# Minibinder design against a Patescibacteria GIY-YIG nuclease family protein

The target is a GIY-YIG nuclease family protein from the Patescibacteria group.

Target sequence: MYFVYLLQSEKDHQYYIGQTQDLSIRLEQHNAGTVRSTRHRTPFRLVGHETHPTRAEARWREYTLKRSAHQRKKFIEKLTHIPG

Starting binder sequence: QLEFLEFDSEYDLFMFSFIEEVQKRANLTKEQLMRIIEAVDDYFDENPGPSEEEVEAFFDELREEILKNQ

This is the structural model for those sequences.
Amino acid sequence: MYFVYLLQSEKDHQYYIGQTQDLSIRLEQHNAGTVRSTRHRTPFRLVGHETHPTRAEARWREYTLKRSAHQRKKFIEKLTHIPG
Amino acid sequence: QLEFLEFDSEYDLFMFSFIEEVQKRANLTKEQLMRIIEAVDDYFDENPGPSEEEVEAFFDELREEILKNQ
């Protein structure tokens, strides 16, 4: 199973979207500062995730969420239970 | 454009930048784009630690293949 996940920075309260096969390992990687793009925003909490059967489907979903503010807003609303 | 989007790895940035480029130049279906994503993922799985020249050659060849069928 492949996961598209939503993190929230406890430092700036903004979100981060990524893809992984292991949510626990990936969250640990972010919070250890080993992910260059997010190390200045640590620590993060895991807000939620979606599951996908293939890597390509998870990658496509990640891409669309990073490119579409509309789909990103809906994804965040779903996982936080906060209507936009 | 893509420098404002955060990515987990340099390879993710290369892949999504390539997808942006080919979508502007070709009329690709979602299924064709997913196959391209698979091809890029397979390349990096099979070629850990490639040189910049090897990566450039891979994307150049893939680009030619995609565009010649348009």

All structures and binding outcomes here are predictions from a computational model, not experimental observations.

## 1. D41M

With D41M, predicted binding is stronger than for the starting design. In the binder's second helix, D41 forms salt bridges with target R55 and R59. Methionine gives these up and lies against target R55 and A56. The binder also repositions: its F7 and F16 gain packing, while its E6 loses a salt bridge to target R41. The arginine's hydrocarbon stem and the neighboring alanine plausibly suit a flexible nonpolar residue, though the repositioning may contribute. This mutant becomes the incumbent, the design that receives the next change.

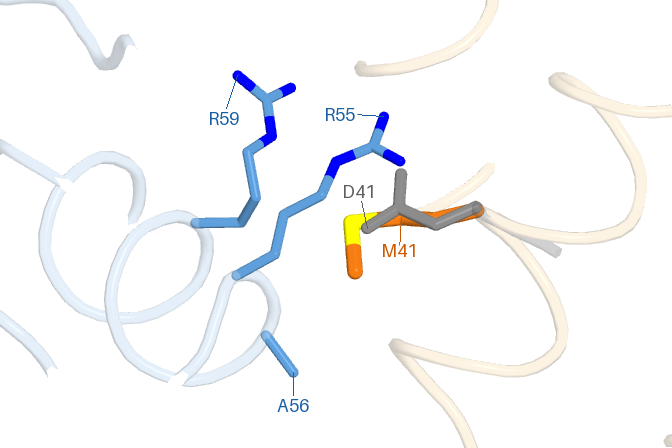
D41M beside target R55, A56 and R59, with the old side chain gray, the new one orange and target residues blue. Each close-up shows one of several predicted models, with close polar atoms joined by dashes; some don't hold up in repeat predictions, and the text doesn't count them.

## 2. I37V + D45N

The I37V + D45N mutant is predicted to bind more weakly than the incumbent. Both changes lie in the second helix. I37 rests against target A56 and W60, whereas valine meets W60 and Y63 in a shifted complex. Neutral N45 loses the aspartate's salt bridge to target R55 and only grazes R59. The binder's N-terminal loop also loses contacts with target K66. Removing the charge pair is a plausible cost, but the changes cannot be separated. The incumbent stays.

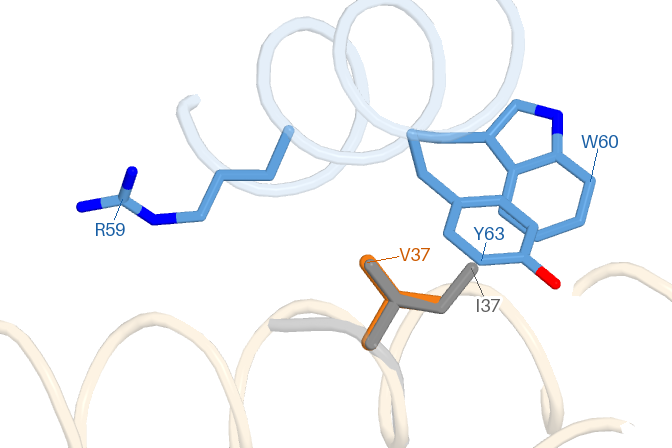
I37V with target R59, W60 and Y63, the old binder superimposed on the new pose.

## 3. Q23R

Q23R is predicted to boost binding. In the incumbent, this first-helix glutamine only brushes target W60. Arginine lies against target W60 and Y63 and hydrogen-bonds to Y63. Its long stem and flat guanidinium group suit aromatic neighbors, which apparently outweighs the nearby positive charge of target R67 and some lost packing by binder L5 and F7. The mutant becomes the incumbent, carrying D41M + Q23R.

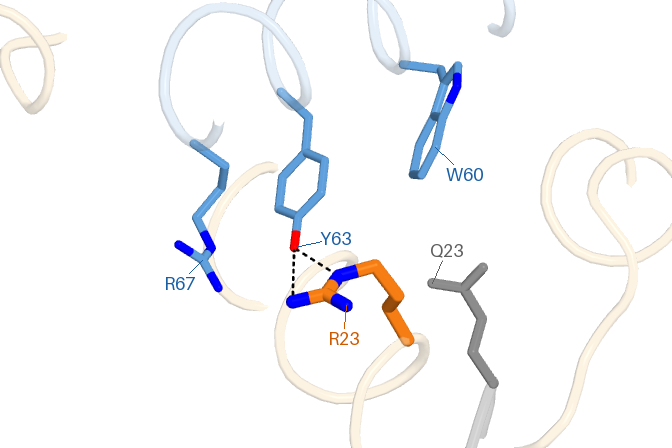
Q23R with target W60, Y63 and R67.

## 4. F7M + K30E

Predicted binding is weaker with F7M + K30E. In the incumbent's N-terminal loop, F7 sits against target K66 and makes a backbone hydrogen bond to target S37. Methionine loses that bond and hardly reaches K66. In the second helix, K30 has only a marginal contact with target W60, and glutamate has no lasting contact. The larger disruption is at position 7, where the ring may help seat the loop, although K30E could share the cost. Neither change is kept.

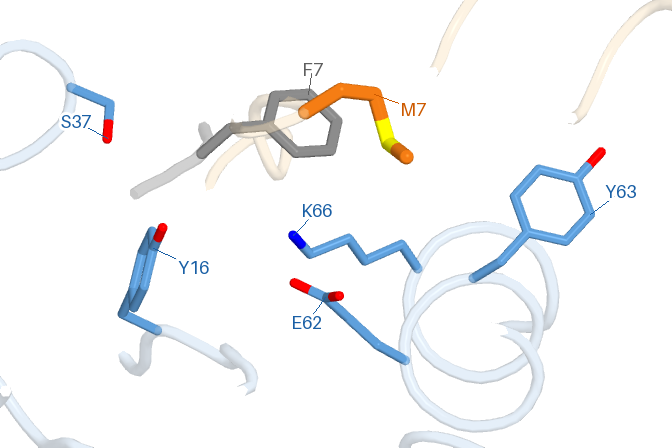
F7M with target Y16, S37, E62, Y63 and K66.

## 5. E10D + I37V

E10D + I37V is predicted to diminish binding sharply. In the first helix, E10 has no consistent partner, while aspartate gains a salt bridge to target R36. Shortening I37 to valine preserves contact with target A56 but gives up R59 and W60, and binder R23 also loses W60. Thinner coverage of the tryptophan may be the problem in this background, and the new salt bridge does not rescue the mutant. The incumbent is unchanged.

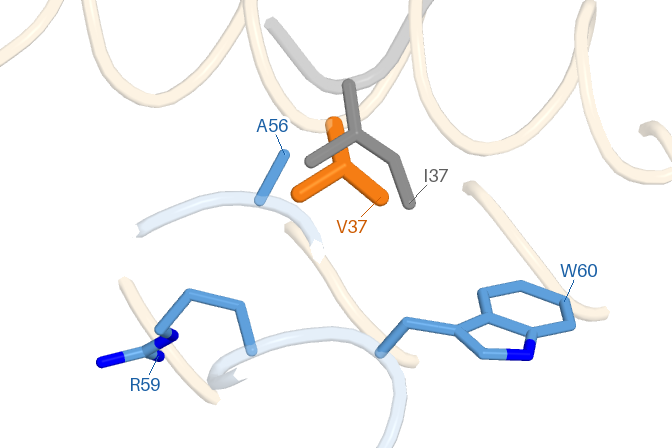
I37V with target A56, R59 and W60.

## 6. E6Q + L33I

The E6Q + L33I mutant is predicted to bind more weakly. Loop residue E6 lies against target Y16 and S37 and forms a salt bridge with target R41. Glutamine retains only the backbone hydrogen bond to target K66. Position 33, in the second helix, touches target W60 with either side chain. The contacts point to the lost charge at position 6, since an amide is a poorer partner for arginine, but L33I may matter too. The mutant is discarded.

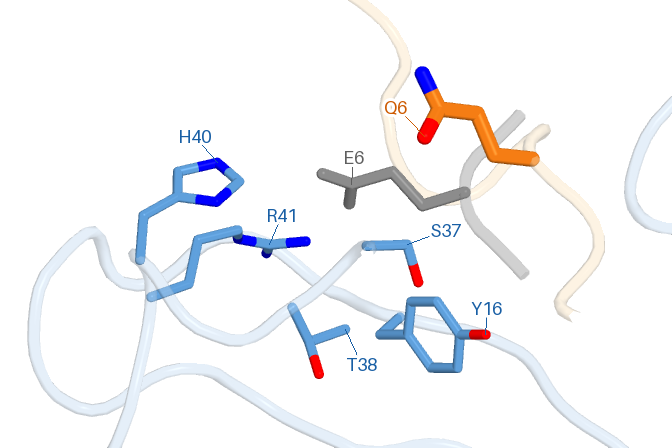
E6Q with target Y16, S37, T38, H40 and R41.

## 7. F7Y + D8E

For F7Y + D8E, predicted binding is weaker. Loop residue D8 hydrogen-bonds to target Y5, Y16 and H30 and forms a salt bridge with target R26. Glutamate loses this network and only skims target Q19 and R59. Tyrosine at position 7 loses the backbone bond to target S37 and makes just glancing contact with K66 and R67. Each change adds little bulk, so the loop seems to depend on a precise fit as well as on charge. The incumbent stays.

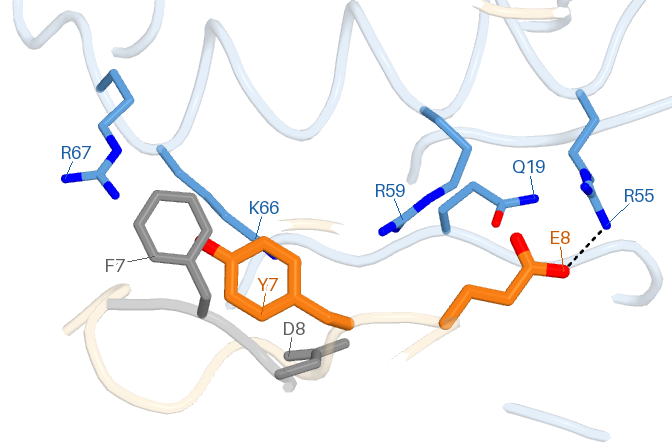
F7Y + D8E with target Q19, R55, R59, K66 and R67, the old binder superimposed on the new pose.

## 8. E6Q + E20L

E6Q + E20L is predicted to bind much more weakly. Q6 again keeps only its backbone bond to target K66. In the first helix, E20 hydrogen-bonds to target Y63 and forms a salt bridge with target R67, lying against both. Leucine can make neither polar interaction and scarcely reaches these residues. The drop is larger than with E6Q + L33I, which suggests that the carboxylate at position 20 matters. Both changes are dropped.

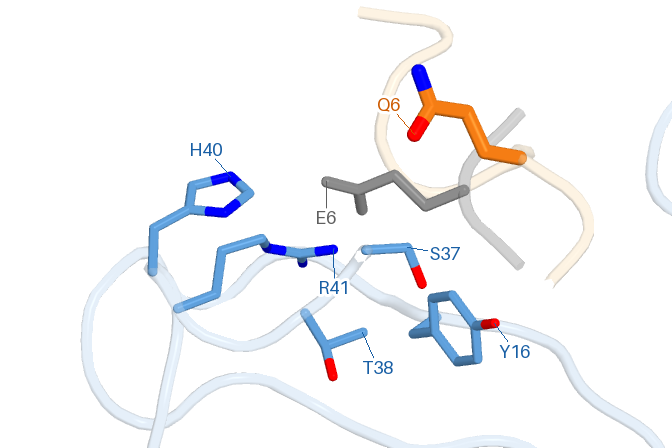
E6Q with target Y16, S37, T38, H40 and R41.

## 9. E20D

With E20D, predicted binding is essentially unchanged. Aspartate keeps the hydrogen bond to target Y63 and the salt bridge to target R67, so the site appears to accept either acid. Nearby packing is rearranged: binder F16 gains target E62 and binder K30 gains target W60, while binder I19 and R23 lose W60 and binder M41 loses target A56. These differences may offset one another. The incumbent retains E20.

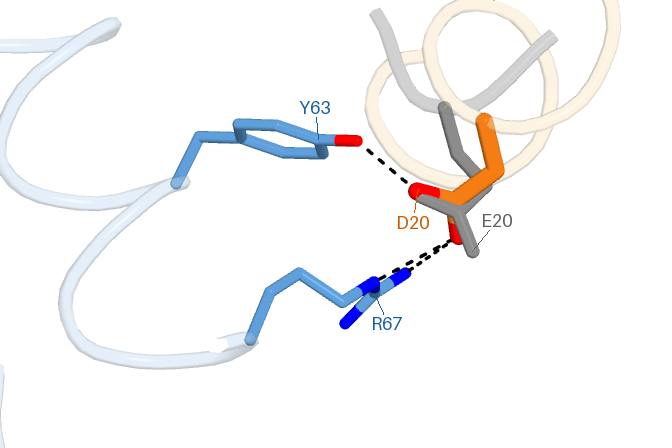
E20D with target Y63 and R67.

## 10. D8I + Y11S

D8I + Y11S is predicted to diminish binding. Isoleucine cannot reproduce the polar network of binder D8 with target Y5, Y16, R26 and H30, and it only brushes target K66 as the binder shifts. In the first helix, serine gives up the faint contact of Y11 with target R59. Together with the D8E mutant, this suggests that position 8 needs a short acidic side chain, although neither mutant isolates it. The incumbent stays.

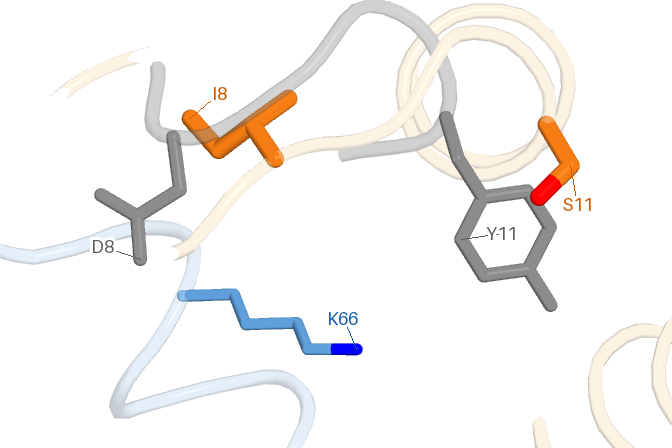
D8I + Y11S with target K66, the old binder superimposed on the new pose.

## 11. E20D + M34I

Predicted binding is stronger with E20D + M34I. D20 preserves the interactions with target Y63 and R67. In the second helix, isoleucine meets the same target residues as M34, namely A56, E57 and W60, and the binder settles into a different position. Because E20D alone makes no clear difference to the same incumbent, the gain likely comes from M34I, alone or in concert with it. The contacts do not show why, though a less flexible side chain may fit this patch better. Both changes enter the incumbent.

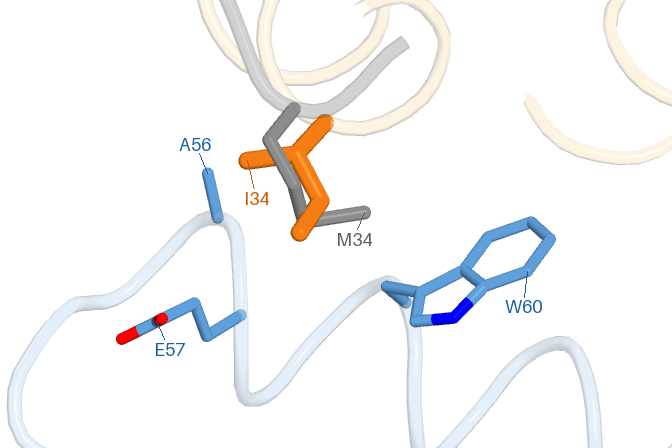
M34I with target A56, E57 and W60.

## 12. L33M + I37V

The L33M + I37V mutant is predicted to bind more tightly. Methionine, like L33, rests against target W60. Valine again keeps target A56 and lets go of R59 and W60, but this time binder I19 gains contact with W60. I37V also appears in the mutants of sections 2 and 5, which have weaker predicted binding, so its effect may depend on its neighbors. With M33 and I34 in place, the surrounding side chains could make up for the smaller residue. This mutant becomes the incumbent.

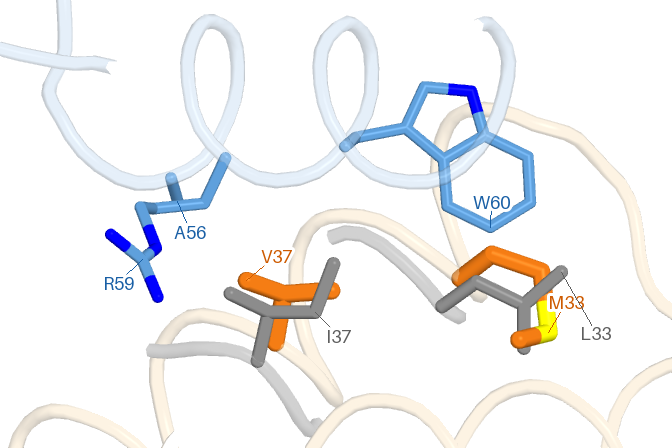
L33M + I37V with target A56, R59 and W60.

## 13. F4R + F7M

With F4R + F7M, predicted binding is far weaker. Loop position 4 has no lasting target contact with either residue. M7 once more loses the backbone hydrogen bond to target S37 and most of the contact with target K66, while binder I19 comes away from target W60. The repeated pattern supports a role for F7 in seating the loop, though F4R may add to the loss. Neither change is kept.

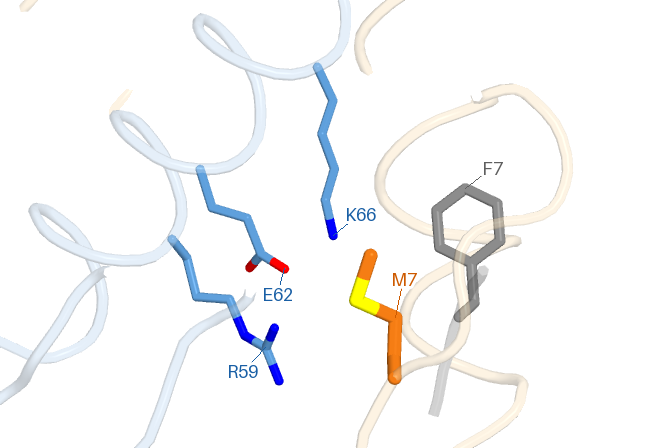
F7M with target R59, E62 and K66, the old binder superimposed on the new pose.

## 14. I19W + M41Y

I19W + M41Y is predicted to diminish binding greatly. In the incumbent, first-helix I19 sits against target W60 and Y63, and M41 against target R55 and R59. The model cannot place the mutant on the target with confidence, so its new contacts are uncertain. Large rigid rings may crowd these already occupied sites, but that is a guess and either change could be responsible. The incumbent stays.

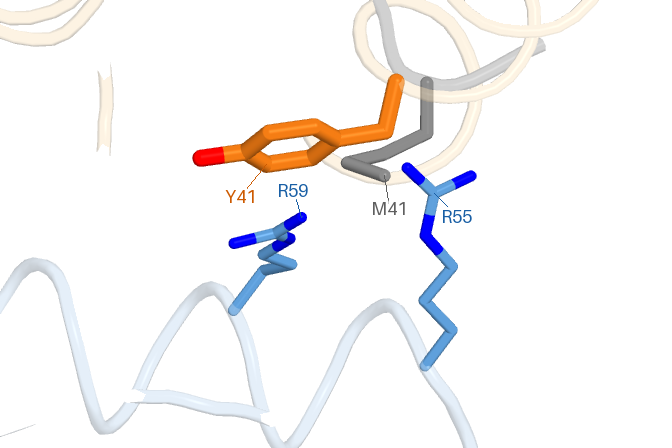
M41Y with target R55 and R59.

## 15. D20I

The D20I mutant is predicted to bind far more weakly. Isoleucine lies against target Y63 and R67 but loses the hydrogen bond to the former and the salt bridge to the latter. Binder F16 and I19 also lose some packing, while binder R23 and M41 gain some. This single change agrees with the E20L and E20D mutants: nonpolar contact appears to be no substitute for a carboxylate here. D20 is retained.

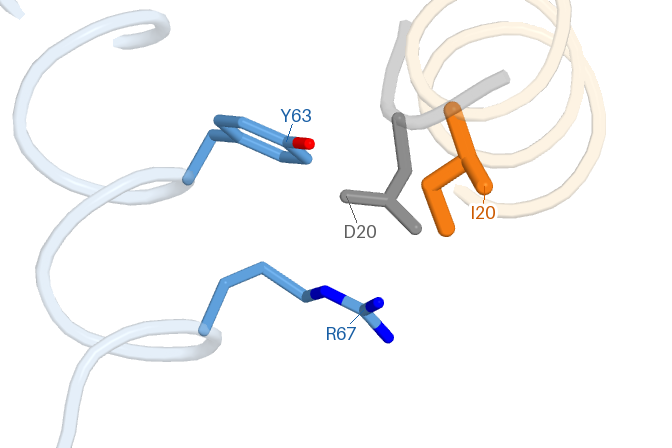
D20I with target Y63 and R67.

## 16. F14L

Predicted binding is weaker with F14L. Neither phenylalanine nor leucine at this first-helix position makes a consistent contact with the target, so the interface does not explain the result. The ring may help support the binder's own fold. The incumbent keeps F14.

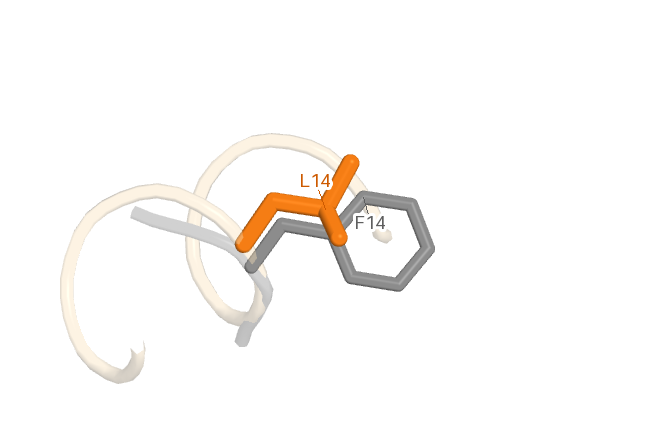
F14L, with no target residue near enough to be drawn.

## 17. E10D

E10D leaves predicted binding about the same. Aspartate again forms a salt bridge with target R36 that glutamate does not, and binder F4 gains contact with target I17 and R72. An extra charge pair may bring little when water competes for both partners. The result also hints that I37V accounts for the loss in section 5, though the background differs. The change is not kept.

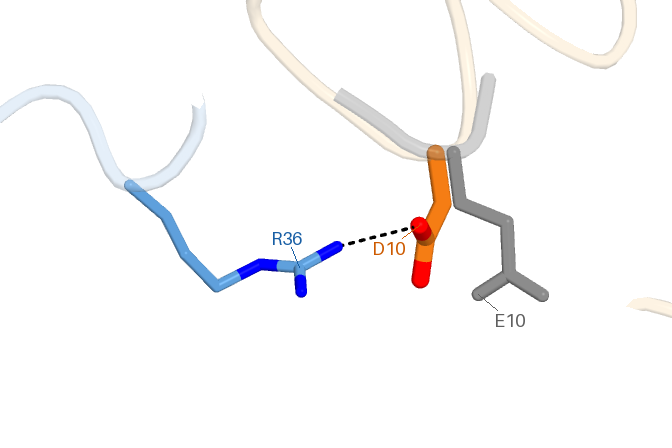
E10D with target R36.

## 18. F4R + M15F

F4R + M15F is predicted to diminish binding. Position 4 again lacks a lasting target contact before and after the change. In the first helix, phenylalanine lies against target R59 just as M15 does, and binder V37 gains contact with R59. These contacts offer no clear explanation. Both mutants containing F4R have weaker predicted binding, but neither tests it alone. The incumbent stays.

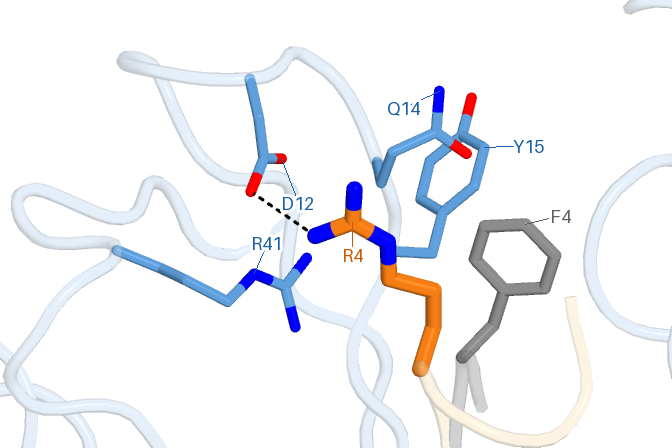
F4R with target D12, Q14, Y15 and R41.

## 19. L2F

With L2F, predicted binding is comparable to the incumbent's. Near the binder's N-terminus, L2 lies against target R67, whereas phenylalanine only grazes target R72. Losing the R67 contact has no clear cost, which suggests that this end of the loop contributes little. L2 is retained.

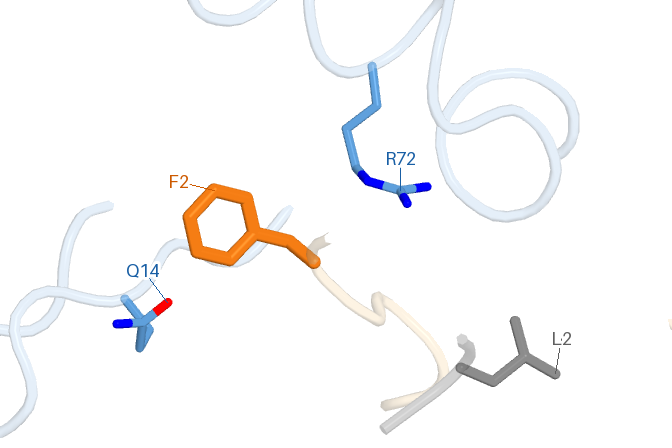
L2F with target Q14 and R72, the old binder superimposed on the new pose.

## The final design

The best design is the mutant from section 12, carrying E20D + Q23R + L33M + M34I + I37V + D41M. It is predicted to bind much more tightly than the starting design, and its interface is modelled with confidence.

Final binder sequence: QLEFLEFDSEYDLFMFSFIDEVRKRANLTKEQMIRIVEAVMDYFDENPGPSEEEVEAFFDELREEILKNQ

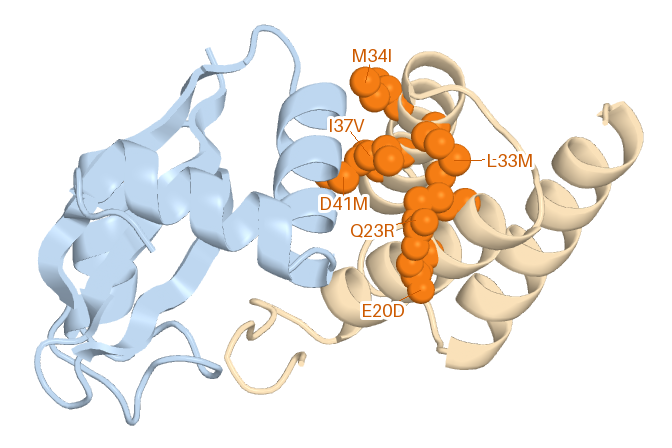
The final complex, with the target pale blue, the binder pale orange and the side chains that differ from the start shown as orange spheres.

## What the target wants from a binder

The predictions favor close, mostly nonpolar coverage of the target's helical face from R55 to R67. Binder F16, I19 and R23 surround target Y63, with R23 adding a hydrogen bond. Binder I19, K30, M33 and I34 cover target W60, and I34 and V37 meet target A56. Methionine is preferred to aspartate at binder position 41, even beside target R55 and R59. Valine at position 37 is favored only in the mutant that also has M33 and I34.

Acidic residues are favored at specific sites. The clearest is binder position 20, where either aspartate or glutamate engages target Y63 and R67. Evidence from paired changes also supports keeping binder E6 for target R41, D8 for target Y16 and R26, and D45 for target R55. Between E6 and D8, phenylalanine appears to hold the loop against target S37 and K66.

The predictions argue against nonpolar residues at binder position 20, against even conservative changes to the F7 and D8 segment, and against large aromatics at positions 19 and 41 together. They also favor keeping binder F14, despite its lack of target contact, and show no clear benefit from an added salt bridge to target R36.